Designing a nanobody against a DUF2218 domain

The nanobody covers a surface where two helical stretches of the target meet neighbouring strands and loops. This surface offers a cluster of hydrophobic side chains, a glycine-rich loop and a scattering of polar and charged groups. The target is a DUF2218 domain-containing protein from Micromonosporaceae. All structures and outcomes here come from computer models, and none has been checked by experiment.

Target sequence: MGEWRWLGYPYHMMITEGSAPTERAGRYLKQVLSHFSHKIDVELAEDRGTAVFGAGRAELTATPEALVVRIEAADAEQAANVERVIVSHAERFGEKDGLRFGQFTPVAAA

Starting nanobody: QVQLVESGGGLVQAGGSLRLSCAASGSTSSIHTMGWYRQAPGKQRELVAAIYPFDITVYADSVKGRFTISRGNAKNTVYLQMNSLSVEDTAVYYCAATTNRRAFNVRLPAVYNYWGQGTQVTVSS

Predicted starting complex, target first:
């Protein structure tokens, strides 16, 4: 069950994305995902990683200017639940740097 | 191995409340997600509520606003507070758990590797 797929049924996933400006995105990406790995399955690479929450799946990307979070979930409610968990932890870790996410917005499914 | 034991079921008048408990024992640190399912006579087992890591919750539409799933302080116990009960809530309620950290879409019963024996809830009119 590592894949984000709904076997045999047509349906749409809710995909949302938000970002937090920072010059330290790689540091926060690693810190956040390492914290989550104590409870959930996480894949961590240099500038990107993923976390599987059961309620949804998150992809984190570190750019030179921002920490970007993309969330895939079955509906808007579960996407918002995953968002709340990621944002609250990341903003706590980056409190001294003023790390703050902007509003998450829906994105087109690929 | 994980064992799940439900308690708190019984007979209750419509409009009343019950609190179900599920105590987990064994390899409980490996538990990823716990939930409550129910099955009425002649019906398929259906999700009632589930609680994911970091206390993300999901509810069946039929119980939203009336039922609340929570974890106990002991971490090995999950509760289902059931308020404003009606005869349609009459069922055997099962606790379920999965230790699969790669599980996705925990609304599906096939995701759960461990099940309790069930506790009867009967709501009289």
């Amino acid at each position: 069950m590592g894949e984000w797929r709904w076997l045999g049924y047509p349906y749409h996933m809710m995909i949302t994305e938000g970002s937090a400006p920072t010059e330290r995105a790689g540091r926060y990406l690693k810190q956040v995902l390492s914290h989550f790995s104590h409870k959930i399955d996480v894949e961590l690479a240099e500038d990107r990683g993923t976390a599987v929450f059961g309620a949804g799946r998150a992809e984190l990307t570190a750019t030179p200017e921002a920490l970007v979070v993309r969330i895939e979930a079955a509906d808007a409610e579960q996407a918002a639940n995953v968002e709340r968990v990621i944002v609250s932890h990341a903003e706590r870790f980056g409190e001294k740097d003023g790390l703050r996410f902007g509003q998450f917005t829906p994105v087109a499914a690929a | 191995q994980v064992q799940l034991v439900e308690s708190g079921g019984g007979l209750v008048q419509a409009g009343g409340s019950l609190r179900l408990s599920c105590a987990a024992s064994g390899s409980t640190s490996s538990i990823h997600t716990m939930g409550w399912y129910r099955q009425a006579p002649g019906k398929q087992r259906e999700l009632v509520a589930a609680i994911y890591p970091f206390d993300i919750t999901v509810y069946a539409d039929s119980v939203k606003g009336r039922f609340t799933i929570s974890r106990g302080n002991a971490k090995n116990t999950v509760y289902l507070q059931m308020n404003s009960l009606s005869v349609e809530d009459t069922a055997v309620y099962y606790c379920a758990a999965t230790t699969n950290r790669r599980a996705f879409n925990v609304r599906l019963p096939a995701v759960y590797n461990y099940w309790g024996q069930g506790t009867q809830v009967t709501v009289s009119s």

Residues are numbered sequentially along each chain, not by an antibody scheme. The starting binder engages the target mainly through its CDR2 and CDR3 loops. Each step alters the parent sequence, meaning the best design so far, and is compared with it.

Step 1. Problem: What does Y52W, which enlarges an aromatic residue in CDR2, do to the complex? Solution: Predicted binding is about the same, and the parent sequence stays. Like the tyrosine, the tryptophan lies against target Gly54 and Ala55, and it adds a hydrogen bond to the backbone of target Phe53. Binder Phe104 gains contact with target Arg57, while binder Ile56 loses target Ala55 and Val82, so the gains and losses may cancel.

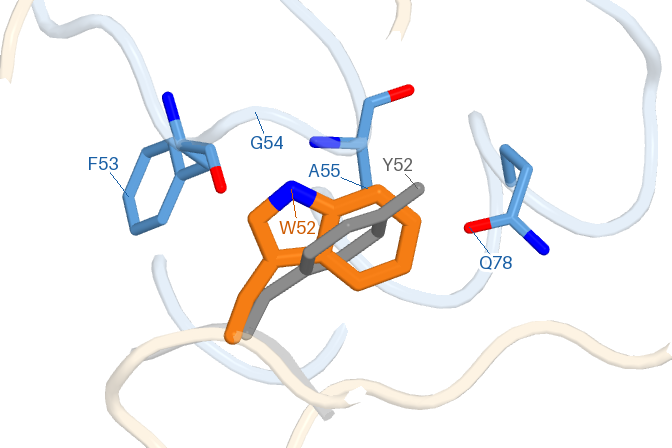
Y52W is shown with the old side chain in gray, the new one in orange, and target Phe53, Gly54, Ala55 and Gln78 in blue. Here and below, any dashes link polar atoms that lie close in one sampled model; the text counts only contacts that most of the models share.

Step 2. Problem: N100R/R107G adds one arginine to CDR3 and removes another. How does it compare? Solution: It comes out level in the prediction and is not kept. Neither position makes a lasting contact with the target before or after, which probably explains why moving the charge matters so little.

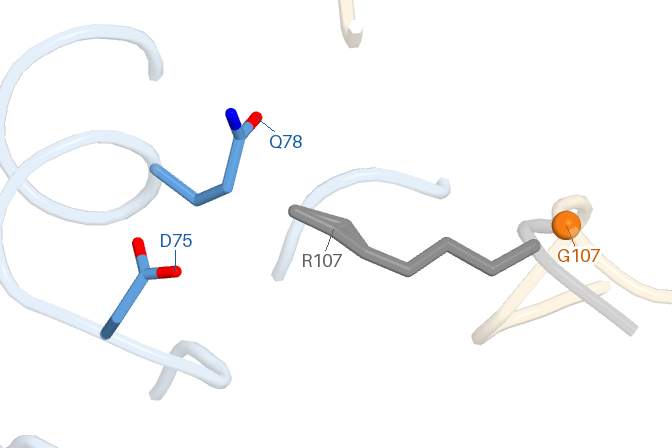
R107G is shown with target Asp75 and Gln78.

Step 3. Problem: What follows from Y52N/F104W, a smaller residue in CDR2 and a larger one in CDR3? Solution: The pair is predicted to destabilize the complex greatly and is dropped. In the parent sequence, Tyr52 covers target Gly54 and Ala55, and Phe104 meets target Trp4, Met13 and Gly56. The variant cannot be placed reliably on the target. Asparagine may cover the loop poorly, or tryptophan may crowd its site, but this step cannot separate the two.

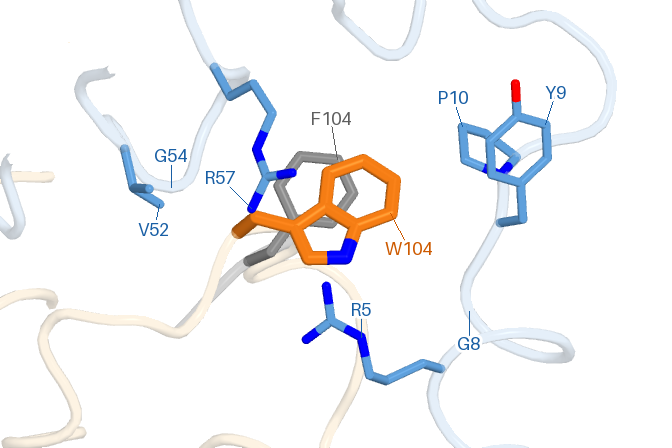
F104W is shown among target residues including Tyr9, Val52, Gly54 and Arg57.

Step 4. Problem: How does the binder respond to A103L/R107S, both in CDR3? Solution: It is expected to be a stronger binder and becomes the parent sequence. Binder Ala103 only grazes target Val52 and Gly54, and leucine does the same while also brushing target Trp4. Position 107 has no persistent contact either way, and binder Arg102 stops packing against target Asp41. These contacts do not explain the gain, and neither substitution can be credited alone.

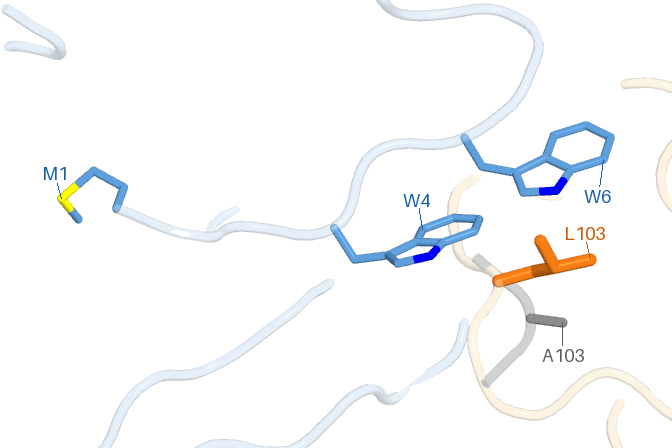
A103L is shown with target Met1, Trp4 and Trp6.

Step 5. Problem: What happens when F54L replaces a CDR2 ring with a branched side chain? Solution: The substitution is predicted to diminish binding and is set aside. Binder Phe54 sits among target Phe36, Lys39, Ile40, Phe53 and Val85. Leucine keeps all but Ile40, which suggests that it fills this largely hydrophobic site less completely. Binder Ile56 also loses target Ala55, and the salt bridge from binder Arg102 to target Asp41 disappears.

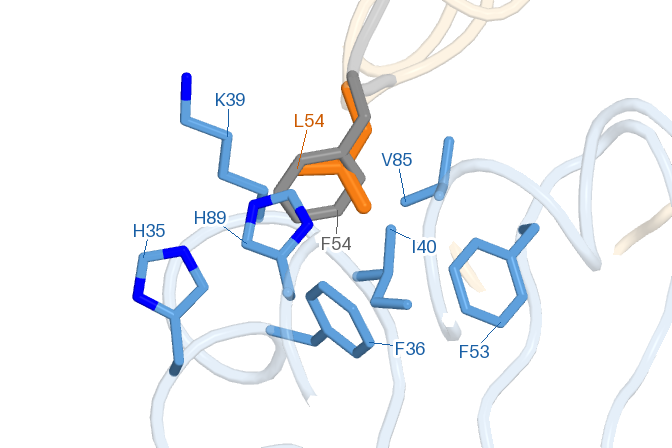
F54L is shown with target residues including Phe36, Lys39, Ile40, Phe53 and Val85.

Step 6. Problem: Y52R puts a positive charge in CDR2. What is the result? Solution: The variant comes out far behind in the prediction and is discarded. Tyrosine's contact with target Gly54 and Ala55 gives way to a model with no dependable binding position. Those small residues offer no countercharge, so a flexible, charged side chain plausibly suits them less than a bulky, mostly nonpolar one.

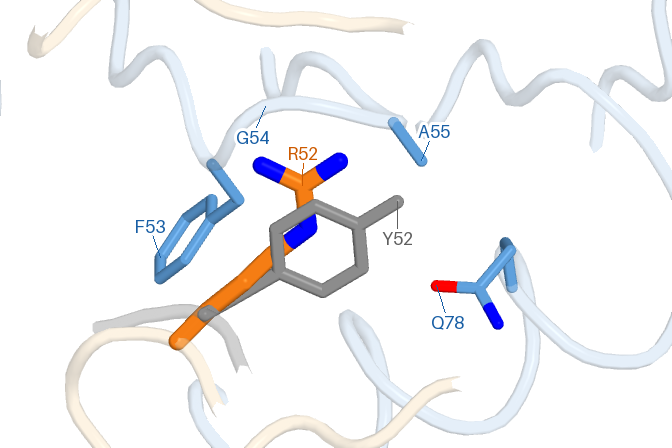
Y52R is shown beside target Phe53, Gly54, Ala55 and Gln78.

Step 7. Problem: How does F54T/L103W, which shrinks a CDR2 residue and enlarges one in CDR3, fare? Solution: A much weaker binder is expected, so the parent sequence stands. Binder Phe54 fills the hydrophobic cluster and Leu103 only skims the target, but their replacements yield no trustworthy arrangement. Given step 5, the small, polar threonine is a likely cause, although the tryptophan may contribute.

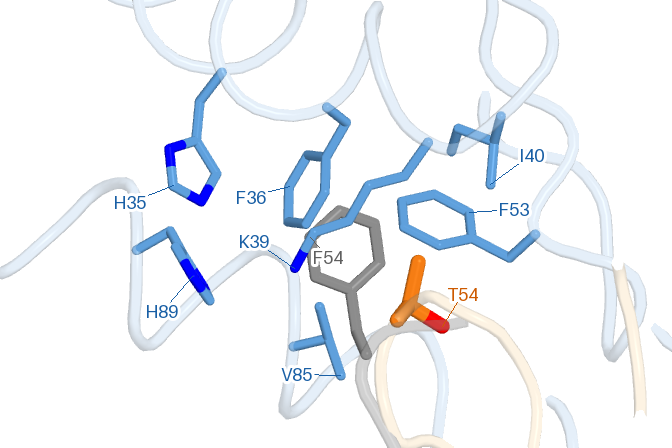
F54T is shown with target residues including Phe36, Ile40, Phe53 and Val85.

Step 8. Problem: What is the effect of Y52F/F54L in CDR2? Solution: It is predicted to destabilize the complex and is not carried forward. Binder Phe52 still covers target Gly54 and Ala55 without the hydroxyl, whereas Leu54 again misses target Ile40. The outcome resembles that of F54L alone, so the leucine is probably enough to account for it.

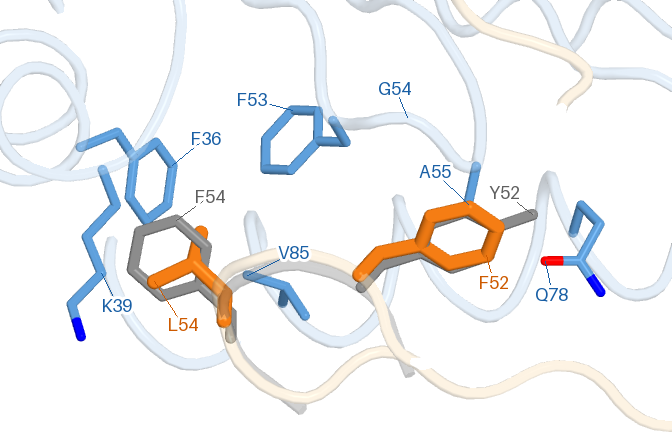
Y52F/F54L is shown with target residues including Phe36, Phe53, Gly54, Ala55 and Val85.

Step 9. Problem: F54P/A110S brings proline into CDR2 and serine into CDR3. Where does that leave the design? Solution: It falls far behind in the prediction and is dropped. Binder Ala110 has no regular partner on the target, unlike Phe54, and the variant has no reliable docked structure. Proline removes the aromatic ring and constrains the backbone, making it the likelier cause, though it is not tested alone.

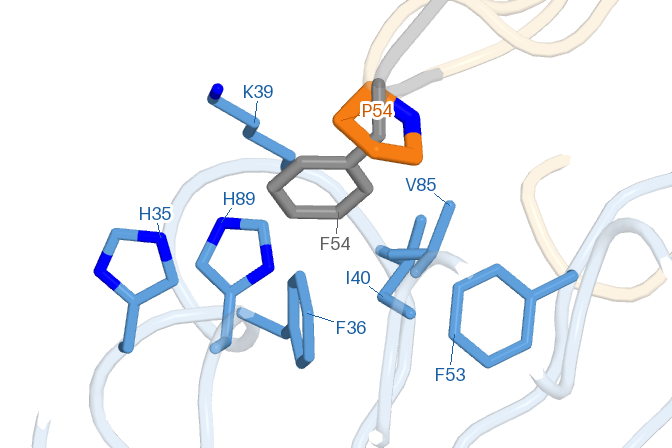
F54P is shown with target residues including Phe36, Lys39, Phe53 and His89.

Step 10. Problem: What does F54V in CDR2 do on its own? Solution: The variant is expected to be a weaker binder and is not kept. Valine retains target Phe36, Phe53 and Val85 but loses Lys39 and Ile40. Binder Arg101 also loses its packing and hydrogen bond with target Ile40. A new hydrogen bond from binder Asn105 to the backbone of target Ala74 apparently cannot make up for the shorter side chain.

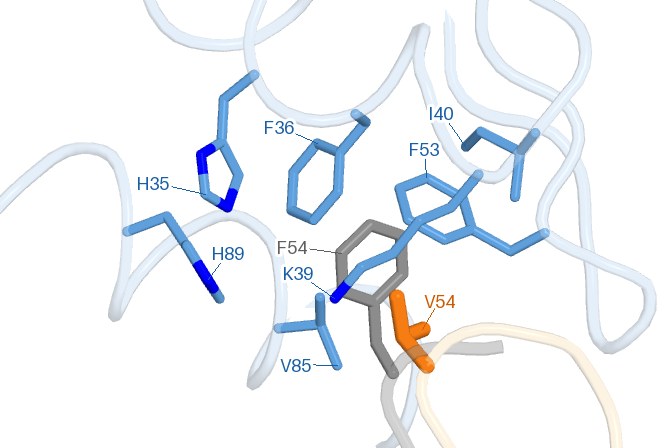
F54V is shown with target residues including Phe36, Lys39, Ile40 and Val85.

Step 11. Problem: Y52I/V58Y removes one CDR2 tyrosine and introduces another. How does it compare? Solution: Predicted binding is essentially unchanged, and the parent sequence remains. Binder Ile52 still covers target Gly54 and Ala55, and Tyr58 rests on target Gln78 as valine does. In CDR3, Phe104 gains a backbone-to-backbone hydrogen bond with target Gly56, while Val106 forms one with target Gly54 and replaces Phe104 in packing there. At least in this pairing, position 52 seems to manage without a ring.

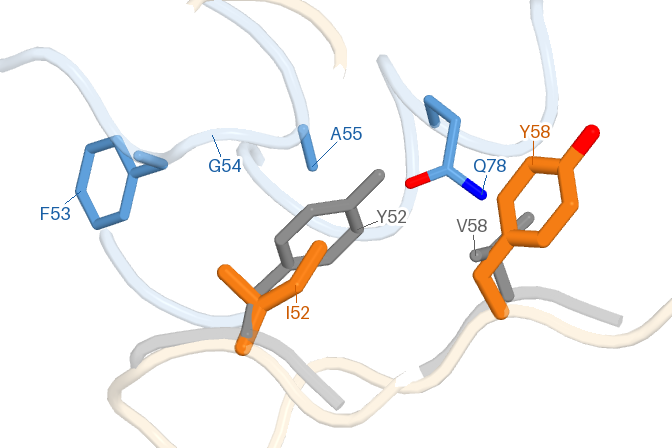
Y52I/V58Y is shown with target Phe53, Gly54, Ala55 and Gln78.

Step 12. Problem: What comes of placing an aromatic residue in CDR3 with L108Y? Solution: The prediction is roughly a tie, so leucine stays. Binder Leu108 touches target Leu7, whereas tyrosine finds no stable partner, and binder Arg102 loses its salt bridge to target Asp41. Neither contact appears to be essential.

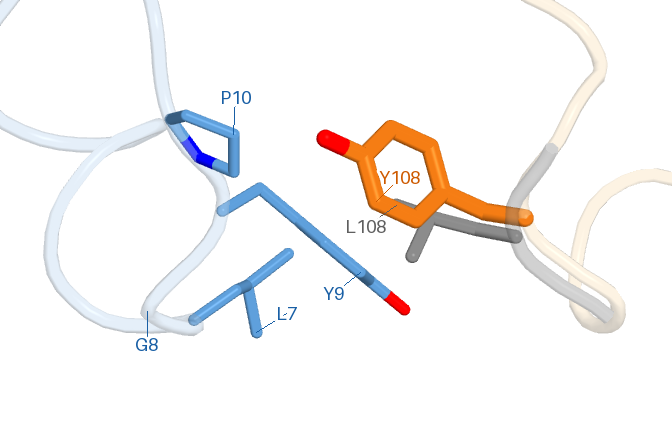
L108Y is shown with target Leu7, Gly8, Tyr9 and Pro10.

Step 13. Problem: How does R101Y/V111I, both in CDR3, affect the complex? Solution: The pair is predicted to diminish binding and is set aside. Binder Arg101 hydrogen-bonds to the backbone of target Ser37 and Ile40 and lies against Ile40, while tyrosine only leans on target Asp41. Binder Phe104 and Asn105 also lose their contacts with target Gly54. Position 111 has no steady contact in either design, so the loss of arginine's long reach and hydrogen-bond donors is the more plausible cause, though unproven.

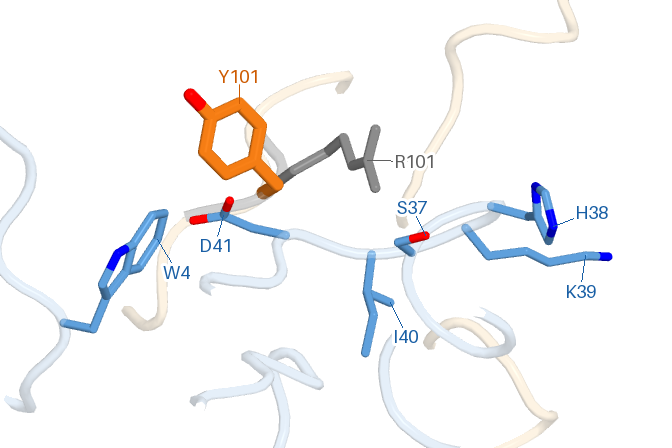
R101Y is shown with target residues including Ser37, Lys39, Ile40 and Asp41.

Step 14. Problem: What happens with I56G/T57D, at adjacent CDR2 positions? Solution: A large destabilization of the complex is predicted, and the pair is discarded. Binder Ile56 spans target Phe53, Ala55, Asn81, Val82 and Val85, while Thr57 just reaches target Gln78 and Asn81. The variant settles into no convincing position. Glycine probably leaves a hydrophobic patch uncovered and loosens the loop, but the new negative charge may also matter.

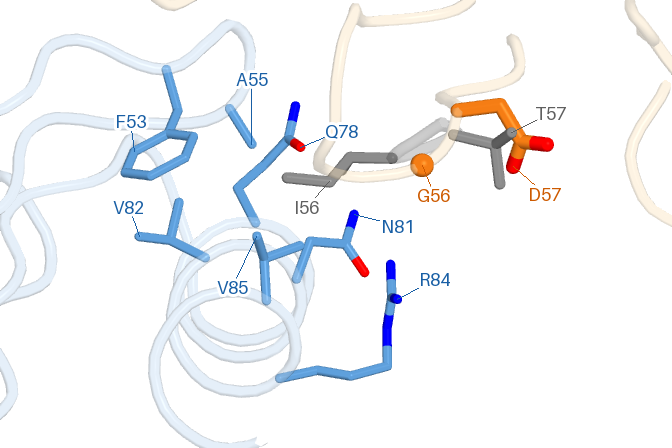
I56G/T57D is shown with target residues including Phe53, Gln78, Asn81, Val82 and Val85.

Step 15. Problem: N105V/A110V puts two valines in CDR3. What is the outcome? Solution: The variant is expected to bind about as well as the parent sequence, which is retained. Binder Val105 keeps asparagine's hydrogen bond to target Gly54, understandably for a bond between backbones, and adds contact with target Gly8. Position 110 still has no lasting contact. The extra nonpolar surface seems to bring little.

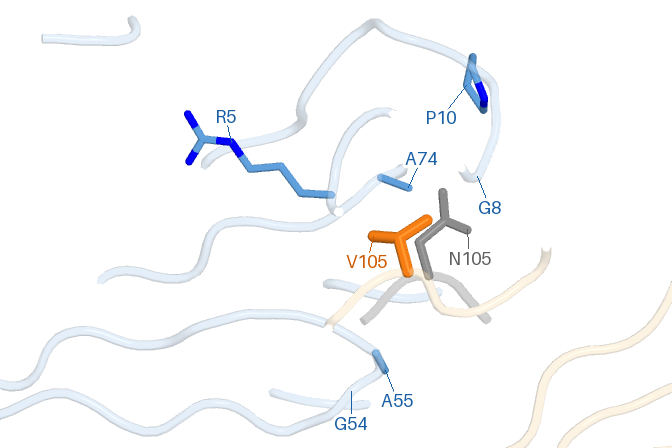
N105V is shown with target residues including Gly8, Gly54, Ala55 and Ala74.

Step 16. Problem: What does V58N, a nonpolar-to-polar substitution in CDR2, do? Solution: It is predicted to boost binding and is adopted. Asparagine rests on target Gln78 just as valine does. Binder Phe104 gains target Glu72 and loses Trp4, and the salt bridge from binder Arg102 to target Asp41 goes. A compact amide may suit the polar glutamine better than valine or the bulky tyrosine of step 11, but the contacts do not establish why.

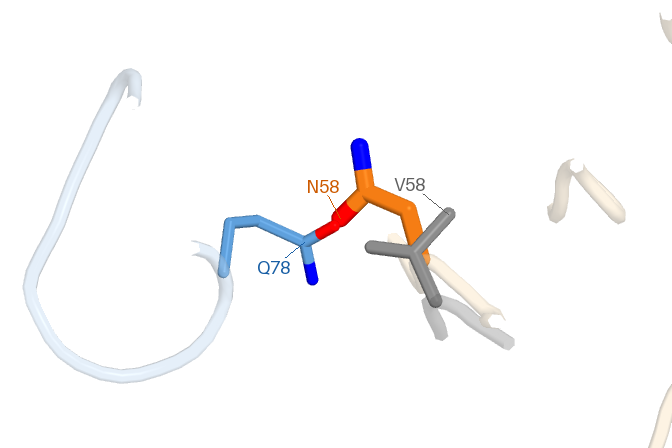
V58N is shown beside target Gln78.

The best design overall carries V58N/A103L/R107S. It comes out far ahead of the starting nanobody in the prediction, and its interface is modelled with moderate confidence.

Final nanobody: QVQLVESGGGLVQAGGSLRLSCAASGSTSSIHTMGWYRQAPGKQRELVAAIYPFDITNYADSVKGRFTISRGNAKNTVYLQMNSLSVEDTAVYYCAATTNRRLFNVSLPAVYNYWGQGTQVTVSS

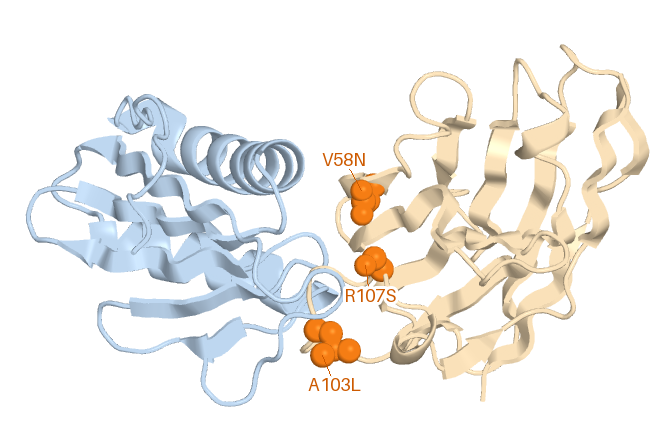
The whole final complex is shown with the target in pale blue, the binder in pale orange and the side chains changed by V58N/A103L/R107S as orange spheres.

Against this target, the predictions favor a hydrophobic CDR2 at the heart of the interface. Binder Phe54 fills the site formed by target Phe36, Lys39, Ile40, Phe53, Val85 and His89, and every design that replaces it falls behind. Ile56 extends that coverage along the helix bearing target Val82 and Val85, although its importance is inferred from a paired substitution. Binder position 52 suits a bulky, uncharged side chain over target Gly54 and Ala55, and position 58 does best with asparagine beside target Gln78.

In CDR3, the predictions favor keeping Arg101 within reach of the target backbone around Lys39, Phe104 against the glycine-rich loop, and Leu103 with Ser107 as a pair. Binder positions 100, 105, 108 and 110 each accept a substitution with little effect, and the salt bridge from binder Arg102 appears dispensable. The changes to avoid are smaller side chains at 54, arginine at 52 and, on the evidence of paired substitutions, asparagine at 52, glycine at 56 and tyrosine at 101.